# Side-chain replacements in a minibinder against GreA

The target is transcription elongation factor GreA from the Patescibacteria group.

Target sequence: MQVPIRKGGKYTNTPKDPYITQERYNALEAEIVSIKKRRPAVIEETQAHAAMGDFSENVEYQLAKRKLRGMNGAIERIEKELKNAIIIPKDAKTDQVRIGHTVDILFNGKEKTFTILGANEADPAKRIISHLSPIGESLLGKKVGETFDAQINDKIIPCEIVHINSYIKK

Starting binder sequence: SRFAYQIYDQLIVLEDEVEDMSEEKAIQYIYEQKEEMLEQIVEAAEEQEMEEEEIEELLQILFIYINRLLEEVREEKEDQ

In silico complex, binder last:
Amino acid sequence: MQVPIRKGGKYTNTPKDPYITQERYNALEAEIVSIKKRRPAVIEETQAHAAMGDFSENVEYQLAKRKLRGMNGAIERIEKELKNAIIIPKDAKTDQVRIGHTVDILFNGKEKTFTILGANEADPAKRIISHLSPIGESLLGKKVGETFDAQINDKIIPCEIVHINSYIKK
Amino acid sequence: SRFAYQIYDQLIVLEDEVEDMSEEKAIQYIYEQKEEMLEQIVEAAEEQEMEEEEIEELLQILFIYINRLLEEVREEKEDQ
């Protein structure tokens, strides 16, 4: 089945991962307040340009309408993400690896630190990984001292859990 | 999607693998791995596993990460 190409913000698809940090939740709330504060002026701009003539050739009208559509899409996306959000706990027990943990491991024999968060906050350059990634999935439920192999594509990486902490630095 | 997370983890593995390589070997390997990941992304797009917007975002992340890794390799291994 072919799906039409959608215009809009970064997350026009339905979000599949509800887990986010409180920090991201608060940032999304601030963003939606900002958009809603600006939206009435864009509506007025769109209506003013619509009143001025031939809609199909009015560049200012088309640009204003596109801007308004983008704002409406962003509001809808953010509201859905906030409604479905499950806040990652800051105090999950460290008896095993869970979402919201920073984990020190031997990764292919070398010391690495990974932070496991939701997909919307993953950043591979900072080794912040999704709990849904191959590495993230392999880490979940493991205990300090446990050894295992992570499979990433066609590669097998030997791993050992060294230490488990909350993602919040103390 | 799960496919995007596979690419992210491949980037993490790539960074780990090149830590032990000479500058010349690391640069060549990075380009080879970039090409392999691009082939995976094209295949996923042809099988309609991802929306066009998701593909564009993934490509942007891939290129940013690869370029930064190349810069780091040149800086860290310059004295070798």

All structures and binding changes described here are computed predictions, with no laboratory measurement behind them.

## Helix 3

The first mutant changes the binder's glutamate 53 to threonine, at a helix 3 position with no steady target contact. It is predicted to perform on a par with the reference, meaning the best design so far, here the starting binder. Thr53 makes no lasting contact either, and the replacement is not kept.

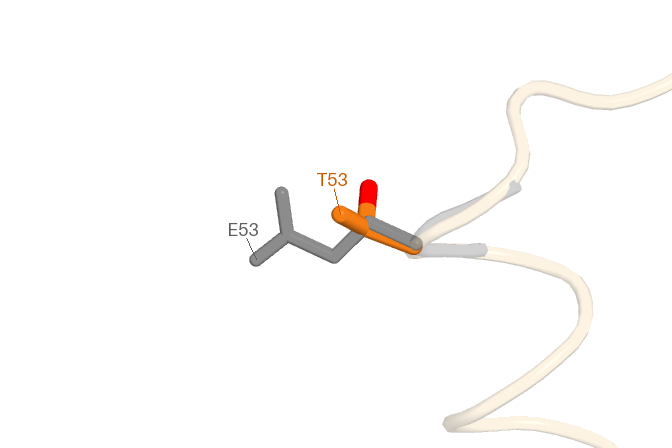
Glutamate 53 to threonine, with the old binder laid onto the new pose, the old side chain gray and the new one orange; target residues, blue in close-ups, are too distant to appear. Here and below, any dashes link polar atoms that lie close in one sampled model; only those that persist from model to model count as bonds in the text.

The next replacement is tyrosine 65 to arginine, removing a ring that rests against the target's Pro124 and Ala125. Compared with the reference, this binder shows no change in predicted affinity. Arg65 touches only Ala125, and a few contacts shift along helix 1. The ring appears dispensable, but arginine offers no advantage, so tyrosine stays.

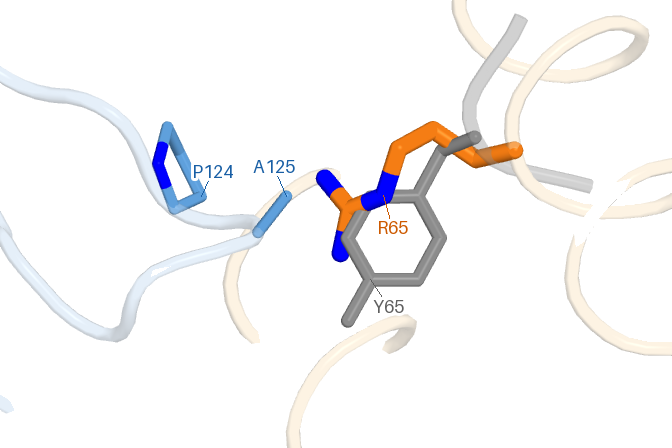
Tyrosine 65 to arginine, beside the target's Pro124 and Ala125.

## The first half of helix 1

Aspartate 9 to valine alters a residue that hydrogen-bonds to the target's Ser133 and Ile135 backbone while lying against Pro134, Ile135 and Ile152. When it is introduced, predicted binding declines sharply. The mutant cannot be placed on the target with confidence, so its contacts are unknown. Valine's side chain cannot accept hydrogen bonds, which probably leaves polar target groups without a partner amid otherwise greasy surroundings. Asp9 is retained.

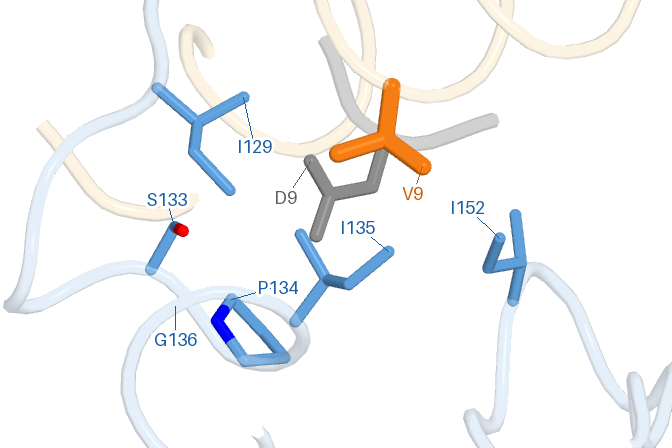
Aspartate 9 to valine, with the target's Ile129, Ser133, Pro134, Ile135, Gly136 and Ile152.

Alanine 4 to arginine puts a long, charged side chain where the binder has no steady target contact. This mutant's affinity is predicted to rise above that of the reference, and it becomes the new reference.

Arg4 itself makes no persistent contact in this model. Its neighbor Tyr5 gains a hydrogen bond to the target's Ala119 backbone and trades contact with Leu132 for Ala122, while the binder's Asp16 loses its hydrogen bond to the target's Asn108. The helix may sit slightly differently, but these shifts do not clearly explain the gain.

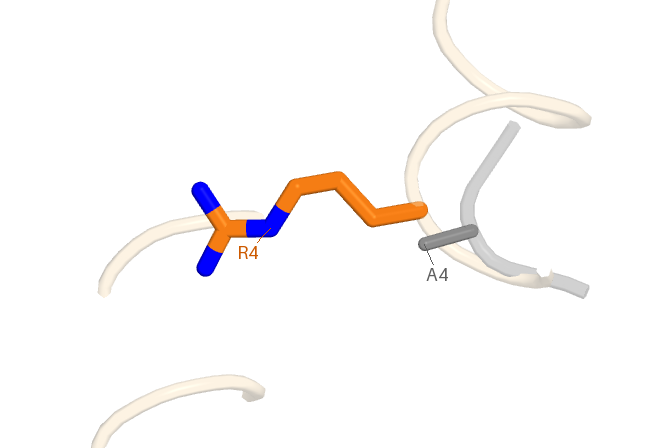
Alanine 4 to arginine, with no target residue near enough to draw.

Glutamine 10 to methionine swaps an amide lying against the target's Asn153 for a nonpolar chain of similar length. The mutant is predicted to perform as well as the reference. Met10 touches the same residue, and the binder's Gln40 picks up a hydrogen bond to it. This contact seems indifferent to polarity, and Gln10 remains.

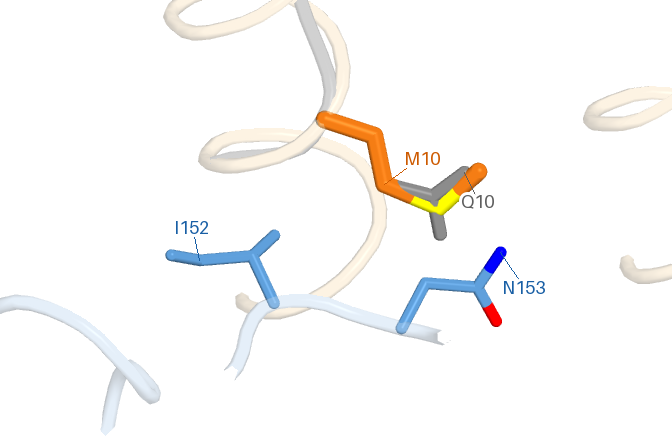
Glutamine 10 to methionine, near the target's Ile152 and Asn153.

One turn earlier, glutamine 6 to methionine replaces a residue that leans on the target's Pro134. The resulting binder shows no change in computed affinity relative to the reference. Met6 reaches Ile152 and Asn153 as well as Pro134, so touching more of the target does not necessarily help. The replacement is set aside.

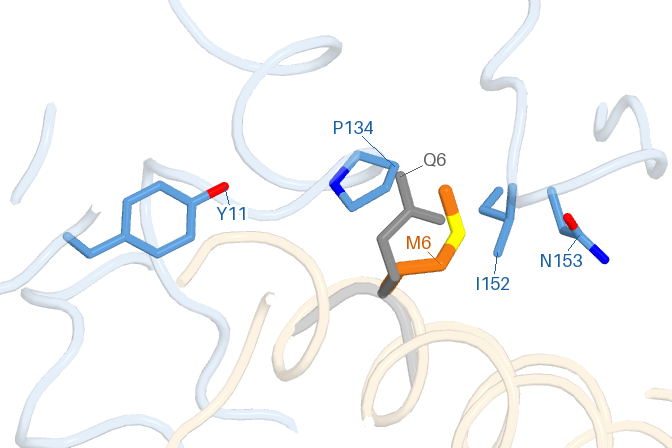
Glutamine 6 to methionine, with the target's Tyr11, Pro134, Ile152 and Asn153.

## Acidic positions in helices 1 and 2 and the loop

Aspartate 20 to tryptophan replaces a helix 1 residue that forms a salt bridge with the target's Lys110. With this replacement in the reference, modelled binding declines.

Trp20 lies against Lys110 but cannot pair with its charge. The binder's Asp16 also loses its salt bridge and backbone hydrogen bond to that lysine, though it regains the bond to Asn108. The bulky ring probably makes up poorly for the lost charge pairing, so Asp20 stays.

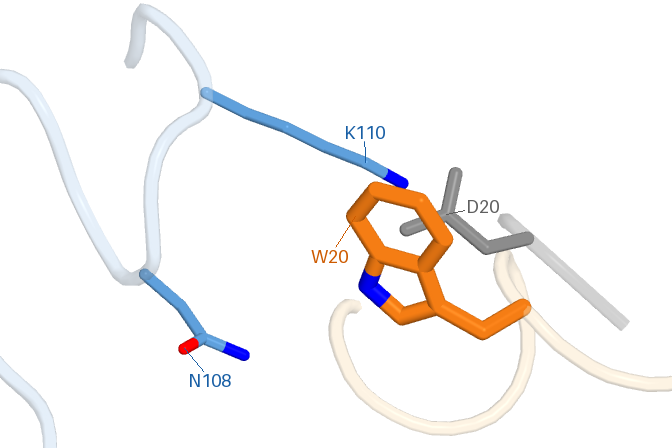
Aspartate 20 to tryptophan, beside the target's Asn108 and Lys110.

In the loop after helix 2, glutamate 49 to isoleucine changes a residue that touches the target's Gly9 and Tyr11. The mutant's affinity is expected to stay level with the reference. Ile49 has no steady contact, and the salt bridge from the binder's Arg2 to the target's Glu137 also disappears. Neither interaction seems essential, and the reference is unchanged.

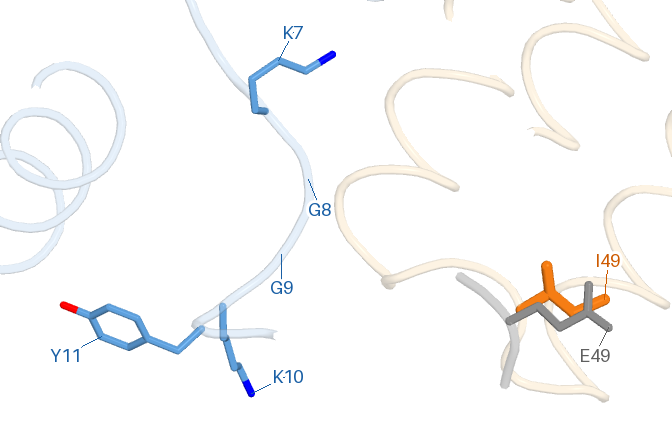
Glutamate 49 to isoleucine, alongside the target's Lys7 through Tyr11.

Glutamate 47 to serine shortens a helix 2 residue that does not engage the target. In the prediction, this form performs about as well as the reference. Ser47 is likewise out of contact, which probably explains the lack of effect, and it is not adopted.

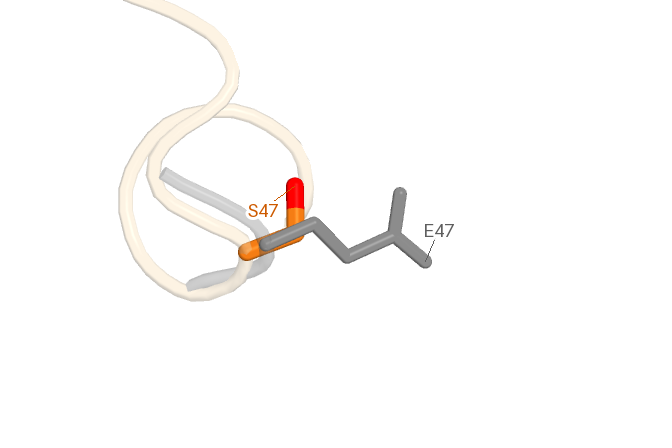
Glutamate 47 to serine, with no target residue within drawing range.

Back on helix 1, glutamate 17 to alanine removes a side chain that lies along the target's Lys155 and forms a salt bridge with it. This binder shows much the same predicted affinity as the reference. Ala17 loses touch with the target, and the binder's Tyr29 drops its hydrogen bond to Lys155. Exposed salt bridges often contribute little because water competes for both charges, which may be the case here. Glu17 is left in place.

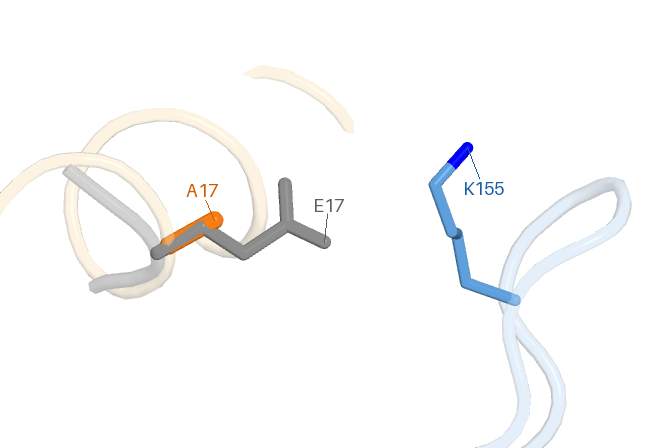
Glutamate 17 to alanine, next to the target's Lys155.

Glutamate 49 to threonine returns to the loop residue touching the target's Gly9 and Tyr11. When it enters the reference, computed binding holds steady. The small, polar Thr49 loses those contacts just as isoleucine does, again suggesting that they matter little. It is not carried forward.

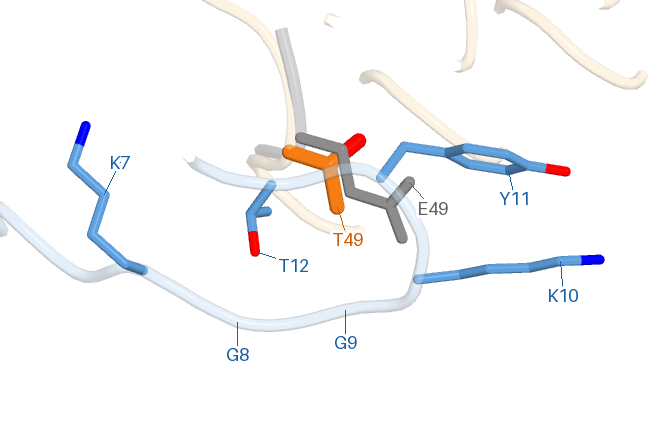
Glutamate 49 to threonine, alongside the target's Lys7 through Thr12.

Aspartate 16 to phenylalanine changes a helix 1 residue that forms salt bridges with the target's Lys110 and Lys112, makes a backbone hydrogen bond with Lys110, and presses against Phe107 and Lys112. The mutant's predicted affinity sinks far below that of the reference, and no reliable bound arrangement emerges. Although a ring might seem a good partner for Phe107, it removes the charge facing the lysines and probably crowds the site. Asp16 stays.

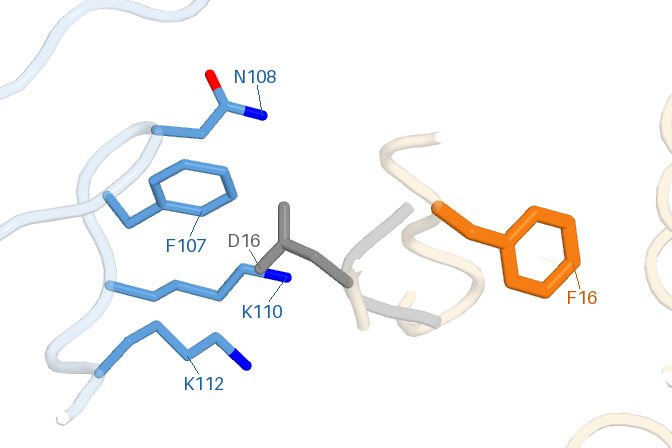
Aspartate 16 to phenylalanine, with the mutant laid onto the earlier design's pose beside the target's Phe107, Asn108, Lys110 and Lys112.

## The ends of helix 1 and the loop

Tyrosine 5 to leucine replaces a residue that hydrogen-bonds to the target's Ala119 backbone and contacts Ala119, Ala122, Ser130 and Ser133. This mutant, which also carries Arg4, is predicted to perform better than the reference and takes its place.

Leu5 gives up the hydrogen bond and the Ala122 contact, keeps Ala119, Ser130 and Ser133, and now meets Leu132. A compact aliphatic side chain probably fits this patch more comfortably than the long aromatic one, enough to outweigh the lost bond.

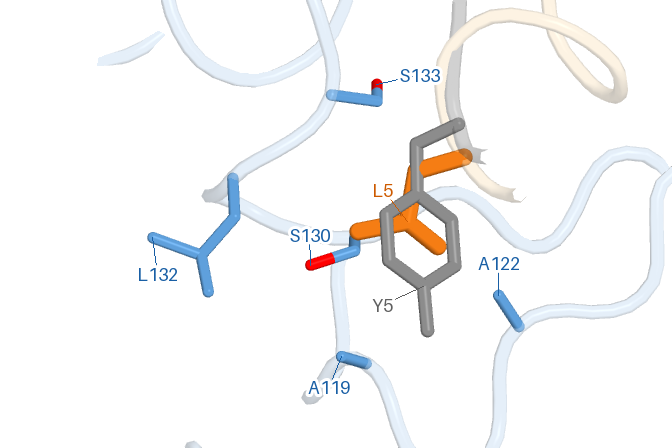
Tyrosine 5 to leucine, among the target's Ala119, Ala122, Ser130, Leu132 and Ser133.

Aspartate 20 to glutamate lengthens the side chain paired with the target's Lys110. Compared with the new reference, the binder shows no change in modelled affinity. Glu20 preserves the salt bridge. Together with the tryptophan result, this suggests that negative charge matters more here than exact length. The reference keeps Asp20.

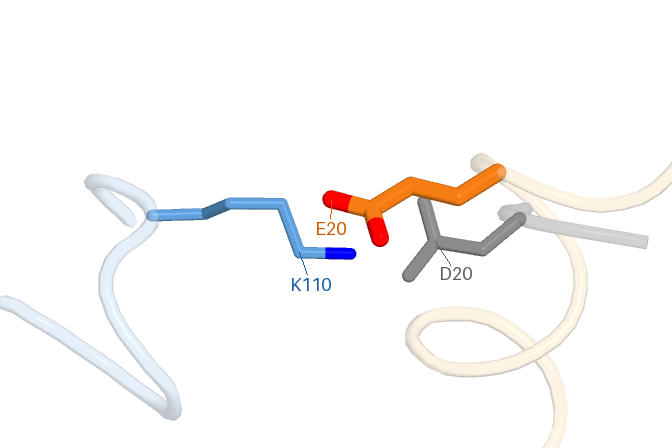
Aspartate 20 to glutamate, next to the target's Lys110.

Glutamate 49 to lysine reverses the charge of the loop residue, which has no steady target contact in the current reference. Once it is introduced, predicted binding holds steady. Lys49 also finds no partner, consistent with a position that tolerates varied chemistry, and it is not kept.

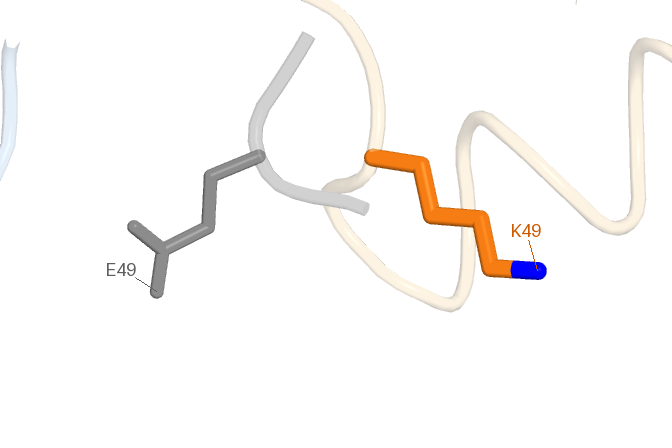
Glutamate 49 to lysine, with the old binder laid onto the new pose and no target residue close enough to show.

Glutamine 6 to glutamate adds a negative charge to the residue resting on the target's Pro134. This mutant's affinity is expected to stay level with the reference. Glu6 keeps that contact, and the binder's Arg2 now touches Pro134 too. As with methionine, the contact seems insensitive to side-chain chemistry, and Gln6 remains.

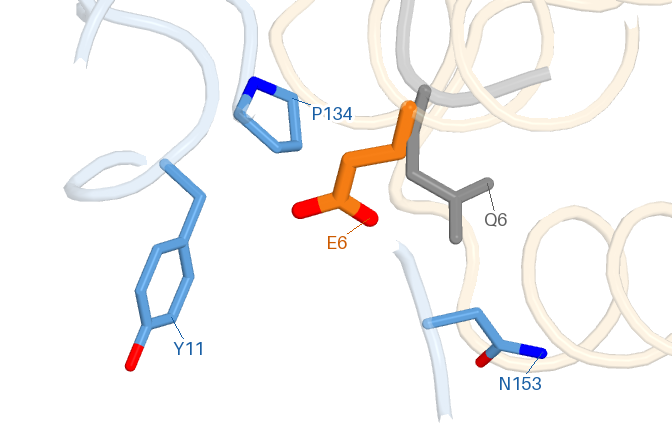
Glutamine 6 to glutamate, with the target's Tyr11, Pro134 and Asn153.

## The interface as a whole

The best design carries alanine 4 to arginine and tyrosine 5 to leucine. It is predicted to bind better than the starting binder, with a confidently modelled interface. In this model, Arg4 hydrogen-bonds to the target's Ala119 backbone, a contact absent when arginine is first introduced.

Final binder sequence: SRFRLQIYDQLIVLEDEVEDMSEEKAIQYIYEQKEEMLEQIVEAAEEQEMEEEEIEELLQILFIYINRLLEEVREEKEDQ

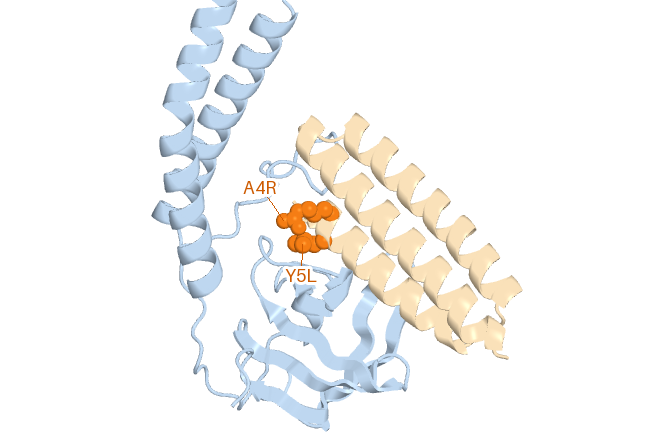
The final complex, with the target pale blue, the binder pale orange and the side chains that differ from the start as orange spheres.

The predictions favor a binder whose first helix carries the interface through two aspartates. Asp9 offers hydrogen bonds to the target's Ser133 and Ile135 backbone, and Asp16 pairs with its Lys110 and Lys112. Binder position 20 does best with an acid, either aspartate or glutamate, facing Lys110. Leucine is preferred to tyrosine at position 5, and arginine to alanine at position 4, though the reason for the latter is uncertain.

The binder's Tyr8, Ile12 and Val13 cover nonpolar target residues, including Pro124, Phe114 and Ile157, but their importance is untested. Binder positions 6, 10, 17, 47, 49, 53 and 65 accept the replacements tried without predicted benefit. What the predictions argue against is exchanging the acids at positions 9, 16 and 20 for hydrophobic side chains, even where nonpolar target surface lies close by.